# Design review: a minibinder for a PadR-like regulator

This site asks a binder to cover a largely hydrophobic helical surface while accommodating the charged side chains and backbone groups around it. The target is a PadR-like family transcriptional regulator from Pseudomonadota, and the binder is a 69-residue miniprotein. Every structure and binding outcome here is computed, not measured.

Target sequence: MKQIADYTDRSYWQGTIKMSLSKFFVLCVLHRKPMHGYEVVQAVEKTTNGCCSPSEGTVYPVLNEFEAGGYLTSHPEVVQGRQRKVYELTNKGRDAFRVATEAWMDVTQHILASRDATQTRTASSTTPVPQPQGKACCE

Starting design: GAEEVVRIIRQMLDVMVDMEGEEAEKRLKSLLERFKKEVKKDPDSYSPQQQFLVNFHFKLASFYLEQLN

In silico complex, binder last:
């Protein structure tokens, strides 16, 4: 039982950031094509591998929230005797992705141009951009 | 530098938002190559937070490209 939130705790901010990123990632992966819920979880996990990988407990509430707001639709499919949902962005969901991309770029541009982050860190890595895990066309 | 990296990131995201099919694939492949080349020019200039964003966009564009069959 937590009595109060500790905003100096790195894990608190990591959790908050994961939730915000999960909304953006769900829009991004579904913008490409319709997917089953489990495929969305896997796709989001692949793109965020590391400190910010969301779980099923994060992704499914996001799917439900977006569907309730009209950003997604879903329809049932029976695959091997099991009923699964296929999720698809609506036009409203595609508009949300466009808006979210612009908001994301505003933050990304600011962070990448920040001189304070560069000036306050003298132990920058000398290695190049890390290779992505798993198969990538540029491996 | 960082300004060109930001520009490439915007272009990759614009492809994901606005383009489809084989043309999107070709454009995104080209942008990813430019992205890697530009980041390599000054690998020591990125803070940990900046490095996270660089890596994230590399992975996102790579994933999107794998789904353009």
């Amino acid at each position: 039982m937590k009595q109060i939130a500790d905003y100096t705790d790195r894990s608190y901010w990591q959790g908050t950031i994961k939730m915000s990123l999960s909304k953006f990632f769900v829009l991004c992966v579904l913008h490409r094509k319709p997917m089953h819920g489990y495929e969305v979880v896997q796709a989001v996990e692949k793109t965020t591998n590391g400190c910010c990988s969301p779980s099923e407990g994060t992704v499914y509430p996001v799917l439900n929230e977006f569907e309730a707001g009209g950003y997604l639709t879903s329809h049932p499919e029976v695959v091997q005797g099991r009923q699964r949902k296929v999720y698809e962005l609506t036009n409203k969901g595609r508009d949300a992705f466009r808006v979210a991309t612009e908001a994301w770029m505003d933050v990304t541009q600011h962070i990448l141009a920040s001189r304070d982050a560069t000036q306050t860190r003298t132990a920058s890595s000398t290695t190049p951009v890390p290779q992505p895990q798993g198969k990538a066309c540029c491996e | 530098g960082a300004e060109e990296v930001v520009r490439i990131i915007r272009q990759m995201l614009d492809v994901m938002v606005d383009m489809e099919g084989e043309e999107a694939e070709k454009r995104l492949k080209s942008l990813l190559e430019r992205f890697k080349k530009e980041v390599k020019k000054d690998p020591d200039s990125y803070s940990p937070q900046q490095q996270f964003l660089v890596n994230f966009h590399f992975k996102l564009a790579s994933f999107y490209l794998e789904q353009l069959n």

Initially, binder helix 1 lies along the target from F97 to L112, while helix 3 reaches W104, I111 and the surface around C28. Each trial modifies the parent, meaning the best design so far. Substitutions always refer to the binder.

## Trial 1: Q50Y and K59A

In helix 3, Q50 hydrogen-bonds to the target backbone at I111, L112 and S114, and K59 does so at N49. Predicted affinity after Q50Y and K59A stands below the parent's. The variant cannot be placed reliably on the target. Lost backbone bonds may be responsible, though neither substitution is tested alone.

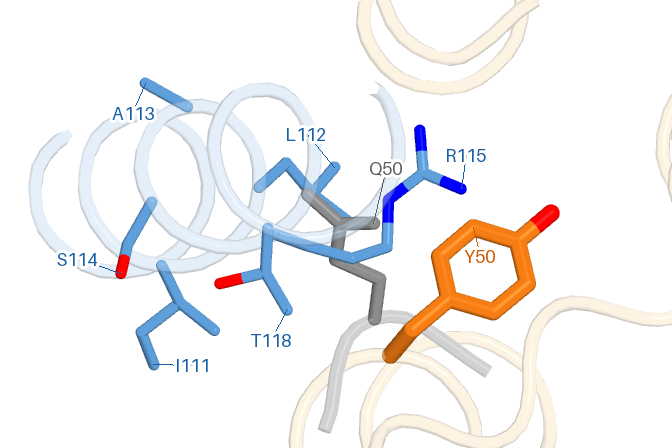
Q50Y near target I111, L112 and S114, with the old side chain gray, the new one orange and target residues blue. Throughout, dashed lines are the polar contacts of just the one model drawn; a bond that most other predictions lack is treated as absent in the text.

## Trial 2: V6I and Q11E

In helix 1, V6 rests against target Q109 and L112, while Q11 has no lasting target contact. For V6I with Q11E, predicted binding is higher, and this variant becomes the parent.

I6 additionally reaches target A113, and E11 stays off the interface. The binder shifts, bringing K59 against target N49 and breaking Q50's bond to target S114. Isoleucine's extra carbon plausibly fills spare room, but E11 could also contribute.

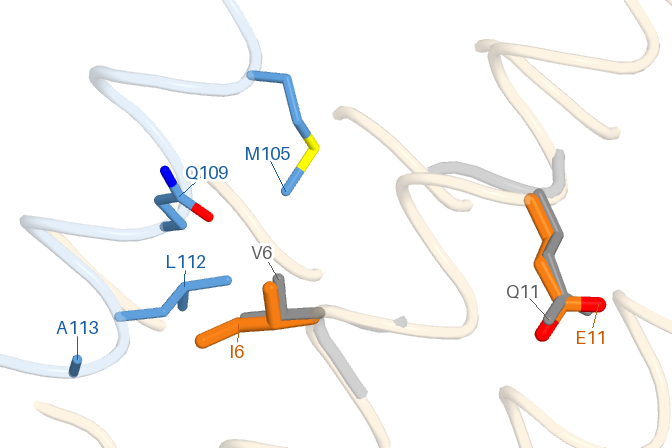
V6I and Q11E, with target M105, Q109, L112 and A113.

## Trial 3: R10Y and F63Y

R10 in helix 1 forms a salt bridge with target E102 and lies against M105. F63 in helix 3 sits among target V29, M35 and A43. Against the parent, the double tyrosine variant ranks lower for predicted binding. No dependable bound structure emerges, so a lost charge pair and a hydroxyl in nonpolar surroundings are only candidate explanations.

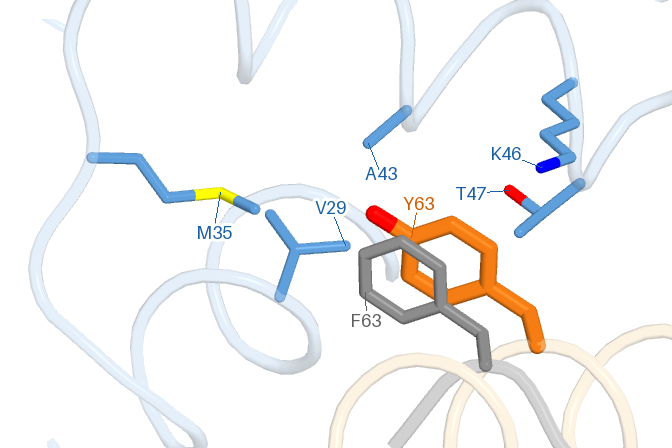
F63Y beside target V29, M35 and A43.

## Trial 4: I6F

Phenylalanine replaces I6, which touches target Q109, L112 and A113. Modelled affinity after I6F falls below that of the parent. The binder's placement is uncertain, but a rigid ring may be too large for a space that accepts isoleucine.

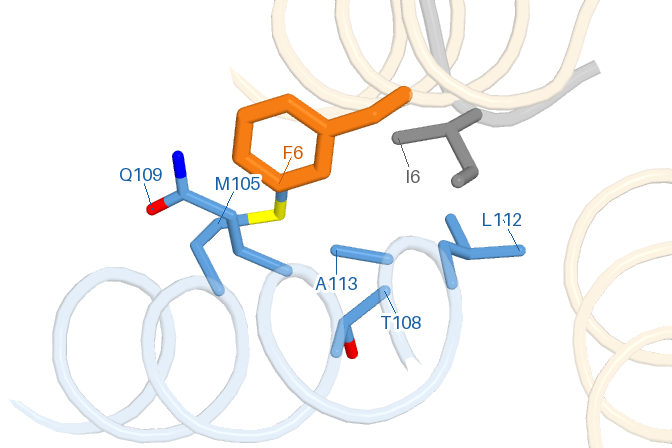
I6F beside target Q109, L112 and A113.

## Trial 5: K59R and L60R

On helix 3, K59 lies against target T47 and N49, and L60 against target C28. With arginine at both positions, computed binding is lower. The new contacts cannot be assigned with confidence. Putting a charge in leucine's nonpolar place is a likely cost, although it cannot be separated from K59R.

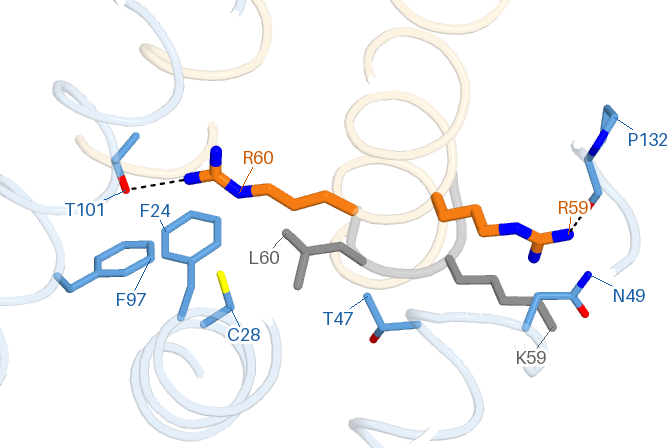
K59R and L60R near target C28, T47 and N49.

## Trial 6: I6W and Q50M

I6 meets target Q109, L112 and A113, while Q50 bonds to the target backbone at I111 and L112. Compared with the parent, the I6W and Q50M variant ranks far lower for predicted binding. It has no trustworthy docked arrangement. Tryptophan may crowd the site, as suspected for phenylalanine, and methionine cannot reproduce glutamine's hydrogen bonds.

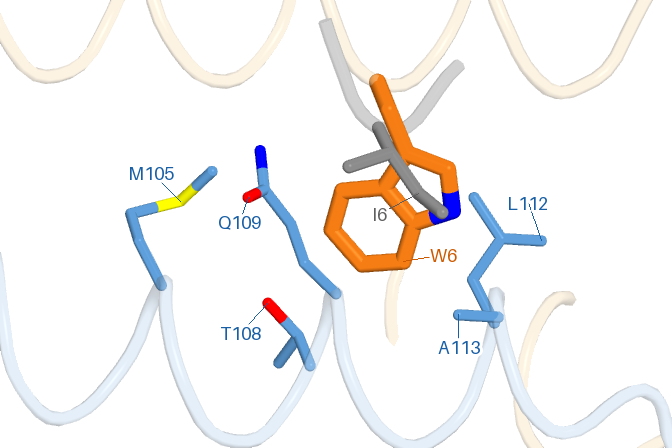
I6W near target M105, Q109, L112 and A113.

## Trial 7: K59N

Asparagine replaces K59, which leans on target T47 and N49. Expected affinity after K59N stands above the parent's, and the substitution is carried forward.

N59 touches target T47 and hydrogen-bonds to its backbone, while binder Y64 gains contact with target H31. A short amide probably bonds here with less loss of freedom than a flexible lysine.

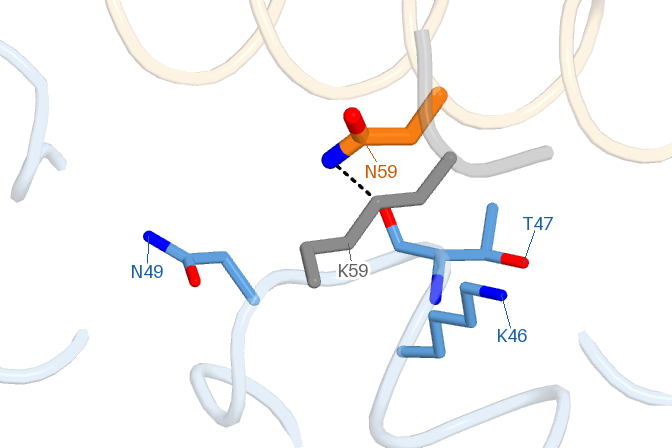
K59N beside target K46, T47 and N49.

## Trial 8: E20D and F52E

Loop residue E20 grazes target R32, and F52 in helix 3 covers target C51. For E20D with F52E, predicted binding is much lower. Neither new side chain holds a target contact, and losses elsewhere include N59's backbone bond. Exchanging an aromatic contact for a carboxylate seems the larger cost, though E20D may share it.

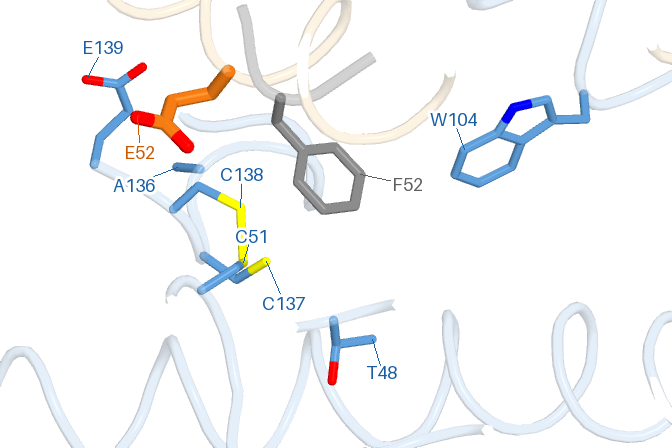
F52E near target T48, C51 and W104.

## Trial 9: D44T and L60H

D44 lies in a loop without a stable target partner, and L60 touches target C28. Set against the parent, the D44T and L60H variant ranks far lower for computed binding.

T44 brushes target Q133. H60 keeps the contact with target C28 and bonds to its backbone, and binder H57 gains a bond to target T108. These gains do not explain the decline. Burying polar histidine may cost more than the bonds repay.

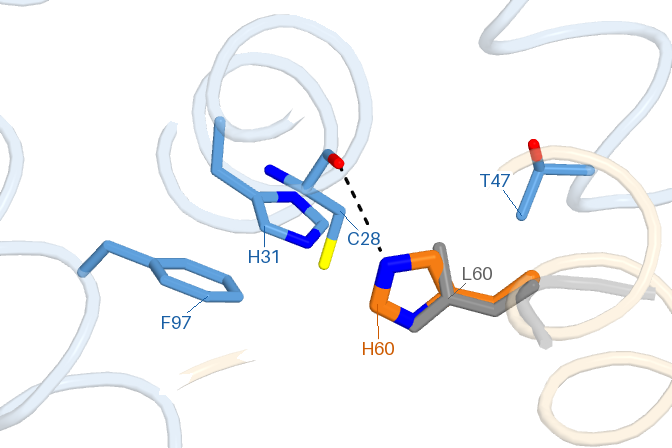
L60H among target C28, H31, T47 and F97.

## Trial 10: R10L

In this parent, R10 pairs with target E102, hydrogen-bonds to Q109 and lies against M105. Predicted affinity after R10L is below the parent's. Leucine keeps only the M105 contact, suggesting that arginine's polar tip contributes beyond its hydrocarbon stem.

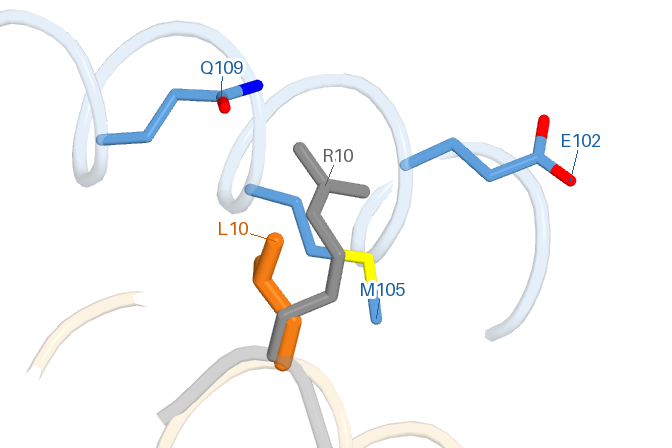
R10L beside target E102, M105 and Q109.

## Trial 11: V5A and V54M

V5 in helix 1 and V54 in helix 3 both skim target L112. For V5A with V54M, modelled binding is far lower. A5 loses its contact, while M54 settles against target L112. The interface offers no clear explanation, though the binder's own helix packing might be disturbed.

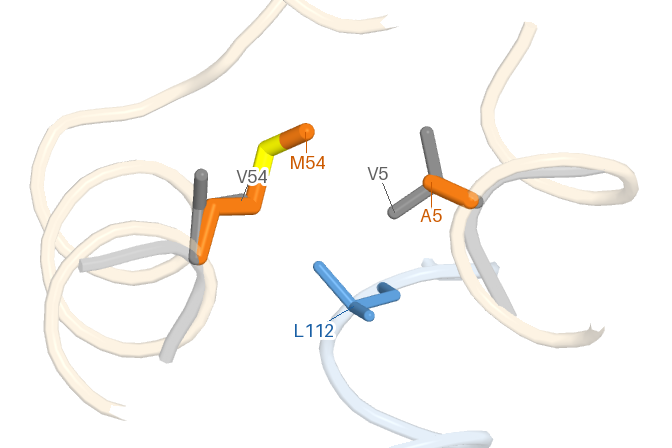
V54M and V5A with target L112.

## Trial 12: I6V and N59K

These substitutions restore starting residues where I6 touches target Q109, L112 and A113 and N59 bonds to target T47. Benchmarked against the parent, the variant ranks far lower for predicted binding.

V6 no longer reaches target A113, and K59 touches target T47 without the bond. Binder R10, Y64 and E66 also lose interactions. The result agrees with the earlier gains, without showing each reversal's share.

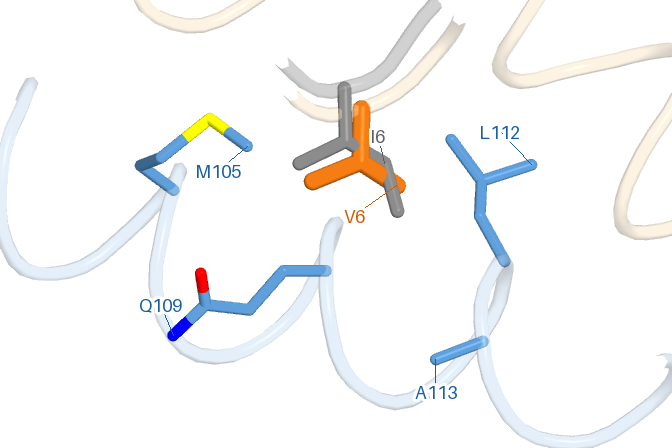
I6V near target Q109, L112 and A113.

## Trial 13: Y64H

Y64, late in helix 3, rests against target H31 and R32. Computed affinity after Y64H stands about level with that of the parent, which is retained. H64 touches target H31 and bonds to the backbone of C28, while binder H57 loses packing against target W104. The gains and losses may cancel.

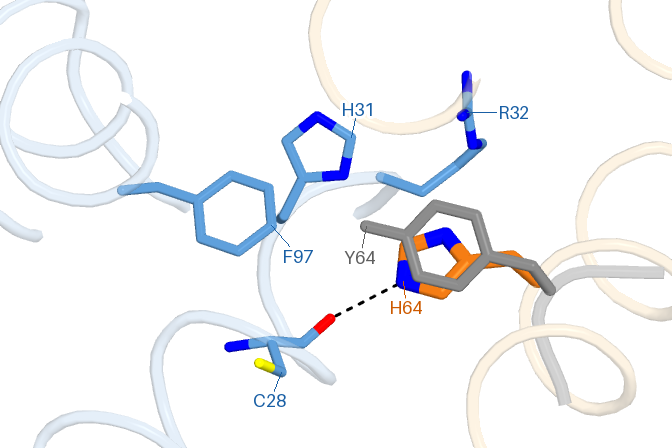
Y64H beside target C28, H31 and R32.

## Trial 14: Y64D and E66D

Y64 contacts target H31 and R32, and nearby E66 forms a salt bridge with target K46. For Y64D with E66D, predicted binding is much higher, and both enter the parent.

D64 hydrogen-bonds to target H31 and forms a salt bridge with R32, whereas D66 hardly reaches target K46. Binder V15 gains a backbone bond to target R32, and binder M16 closes against target H31. Charge complementarity at position 64 is the likeliest explanation, although a contribution from D66 remains possible.

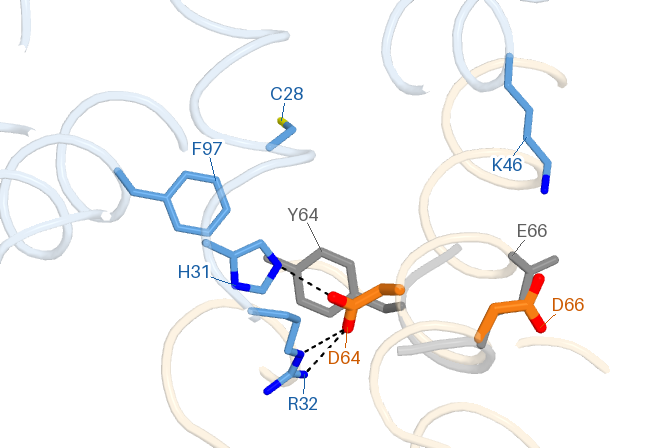
Y64D and E66D with target H31, R32 and K46.

## Trial 15: Y46F and Q50F

Loop residue Y46 lightly contacts target R115, and Q50 now bonds to the target backbone at I111, L112 and S114. Relative to the parent, the double phenylalanine variant ranks far lower for modelled binding. Neither ring keeps a target contact, and the binder moves. Losing glutamine's amide probably removes an anchor, consistent with the other variants at position 50.

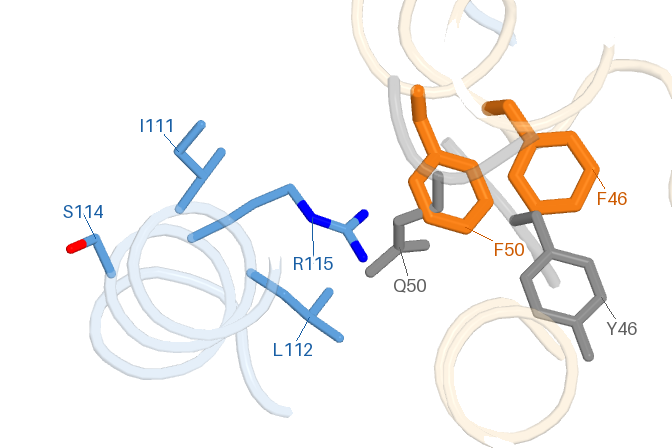
Q50F and Y46F near target I111, L112, S114 and R115.

## Trial 16: L53Y and D64Y

L53 in helix 3 nestles among target W104, T108, I111 and L112, while D64 engages target H31 and R32. Predicted affinity after L53Y and D64Y stands far below the parent's.

Y53 trades target L112 for V107. Y64 still bonds to target H31 but lacks the salt bridge, and the recent gains at binder V15 and M16 disappear. Both the lost charge and the bulkier residue at 53 may matter.

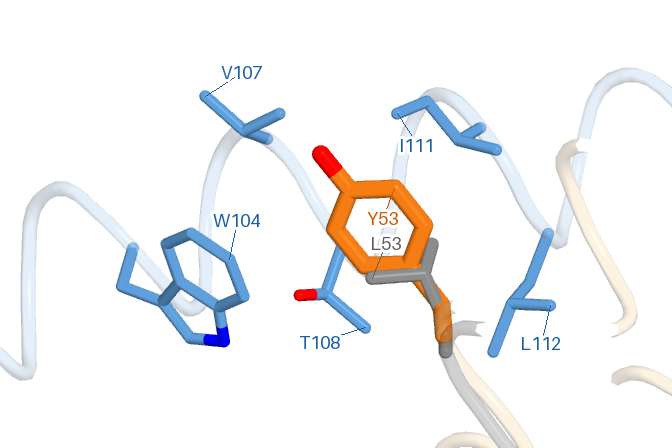
L53Y among target W104, V107, T108, I111 and L112.

## Trial 17: R10N and F63M

R10 now touches target M105 and bonds to Q109, and F63 contacts target V29, M35, A43 and T47. For R10N with F63M, computed binding is far lower. N10 retains only target M105, and M63 only target V29. Asparagine is probably too short to reach Q109, and methionine may cover the patch less fully than a ring.

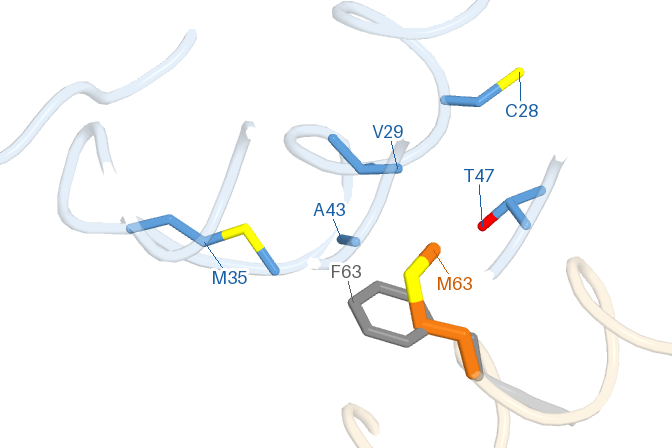
F63M among target V29, M35, A43 and T47.

## The resulting design

The best design comes from trial 14 and carries V6I, Q11E, K59N, Y64D and E66D. Its predicted binding is far better than the starting design's, and its interface is modelled with confidence.

Final sequence: GAEEVIRIIREMLDVMVDMEGEEAEKRLKSLLERFKKEVKKDPDSYSPQQQFLVNFHFNLASFDLDQLN

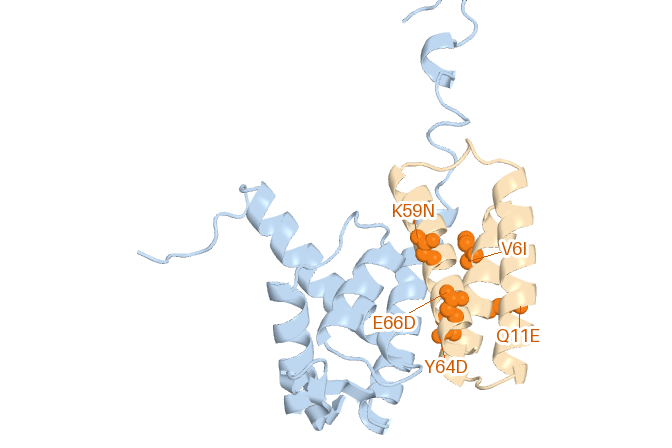
The final complex, with the target pale blue, the binder pale orange and side chains that differ from the start as orange spheres.

## What this target wants

The predictions favor a hydrophobic face on helix 3, with F52 against target C51, L53 and F56 against target W104, L60 against target C28, and F63 over target V29, M35 and A43. On helix 1, they favor a medium, branched side chain such as isoleucine at 6, and arginine at 10. In the final model, R10 bonds to target Q109 without its earlier salt bridge. Binder I9, L13 and V17 extend the nonpolar contact but, like F56, are never varied.

Around that face, the predictions favor closely matched polar groups: glutamine at 50 for the target backbone near L112, aspartate at 64 for target H31 and R32, and asparagine at 59 beside target T47. K59N is the only gain isolated by a single substitution, yet its hydrogen bond is absent from the final model, so compactness or removal of charge may also count.

The predictions disfavor aromatic residues at 6 and 50, tyrosine at 53, polar or charged residues at 52 and 60, and the tested replacements of R10 and F63. Most of this evidence comes from paired substitutions and is provisional for any one position. Extra hydrogen bonds do not ensure better predicted binding, especially where they come at the expense of a hydrophobic side chain.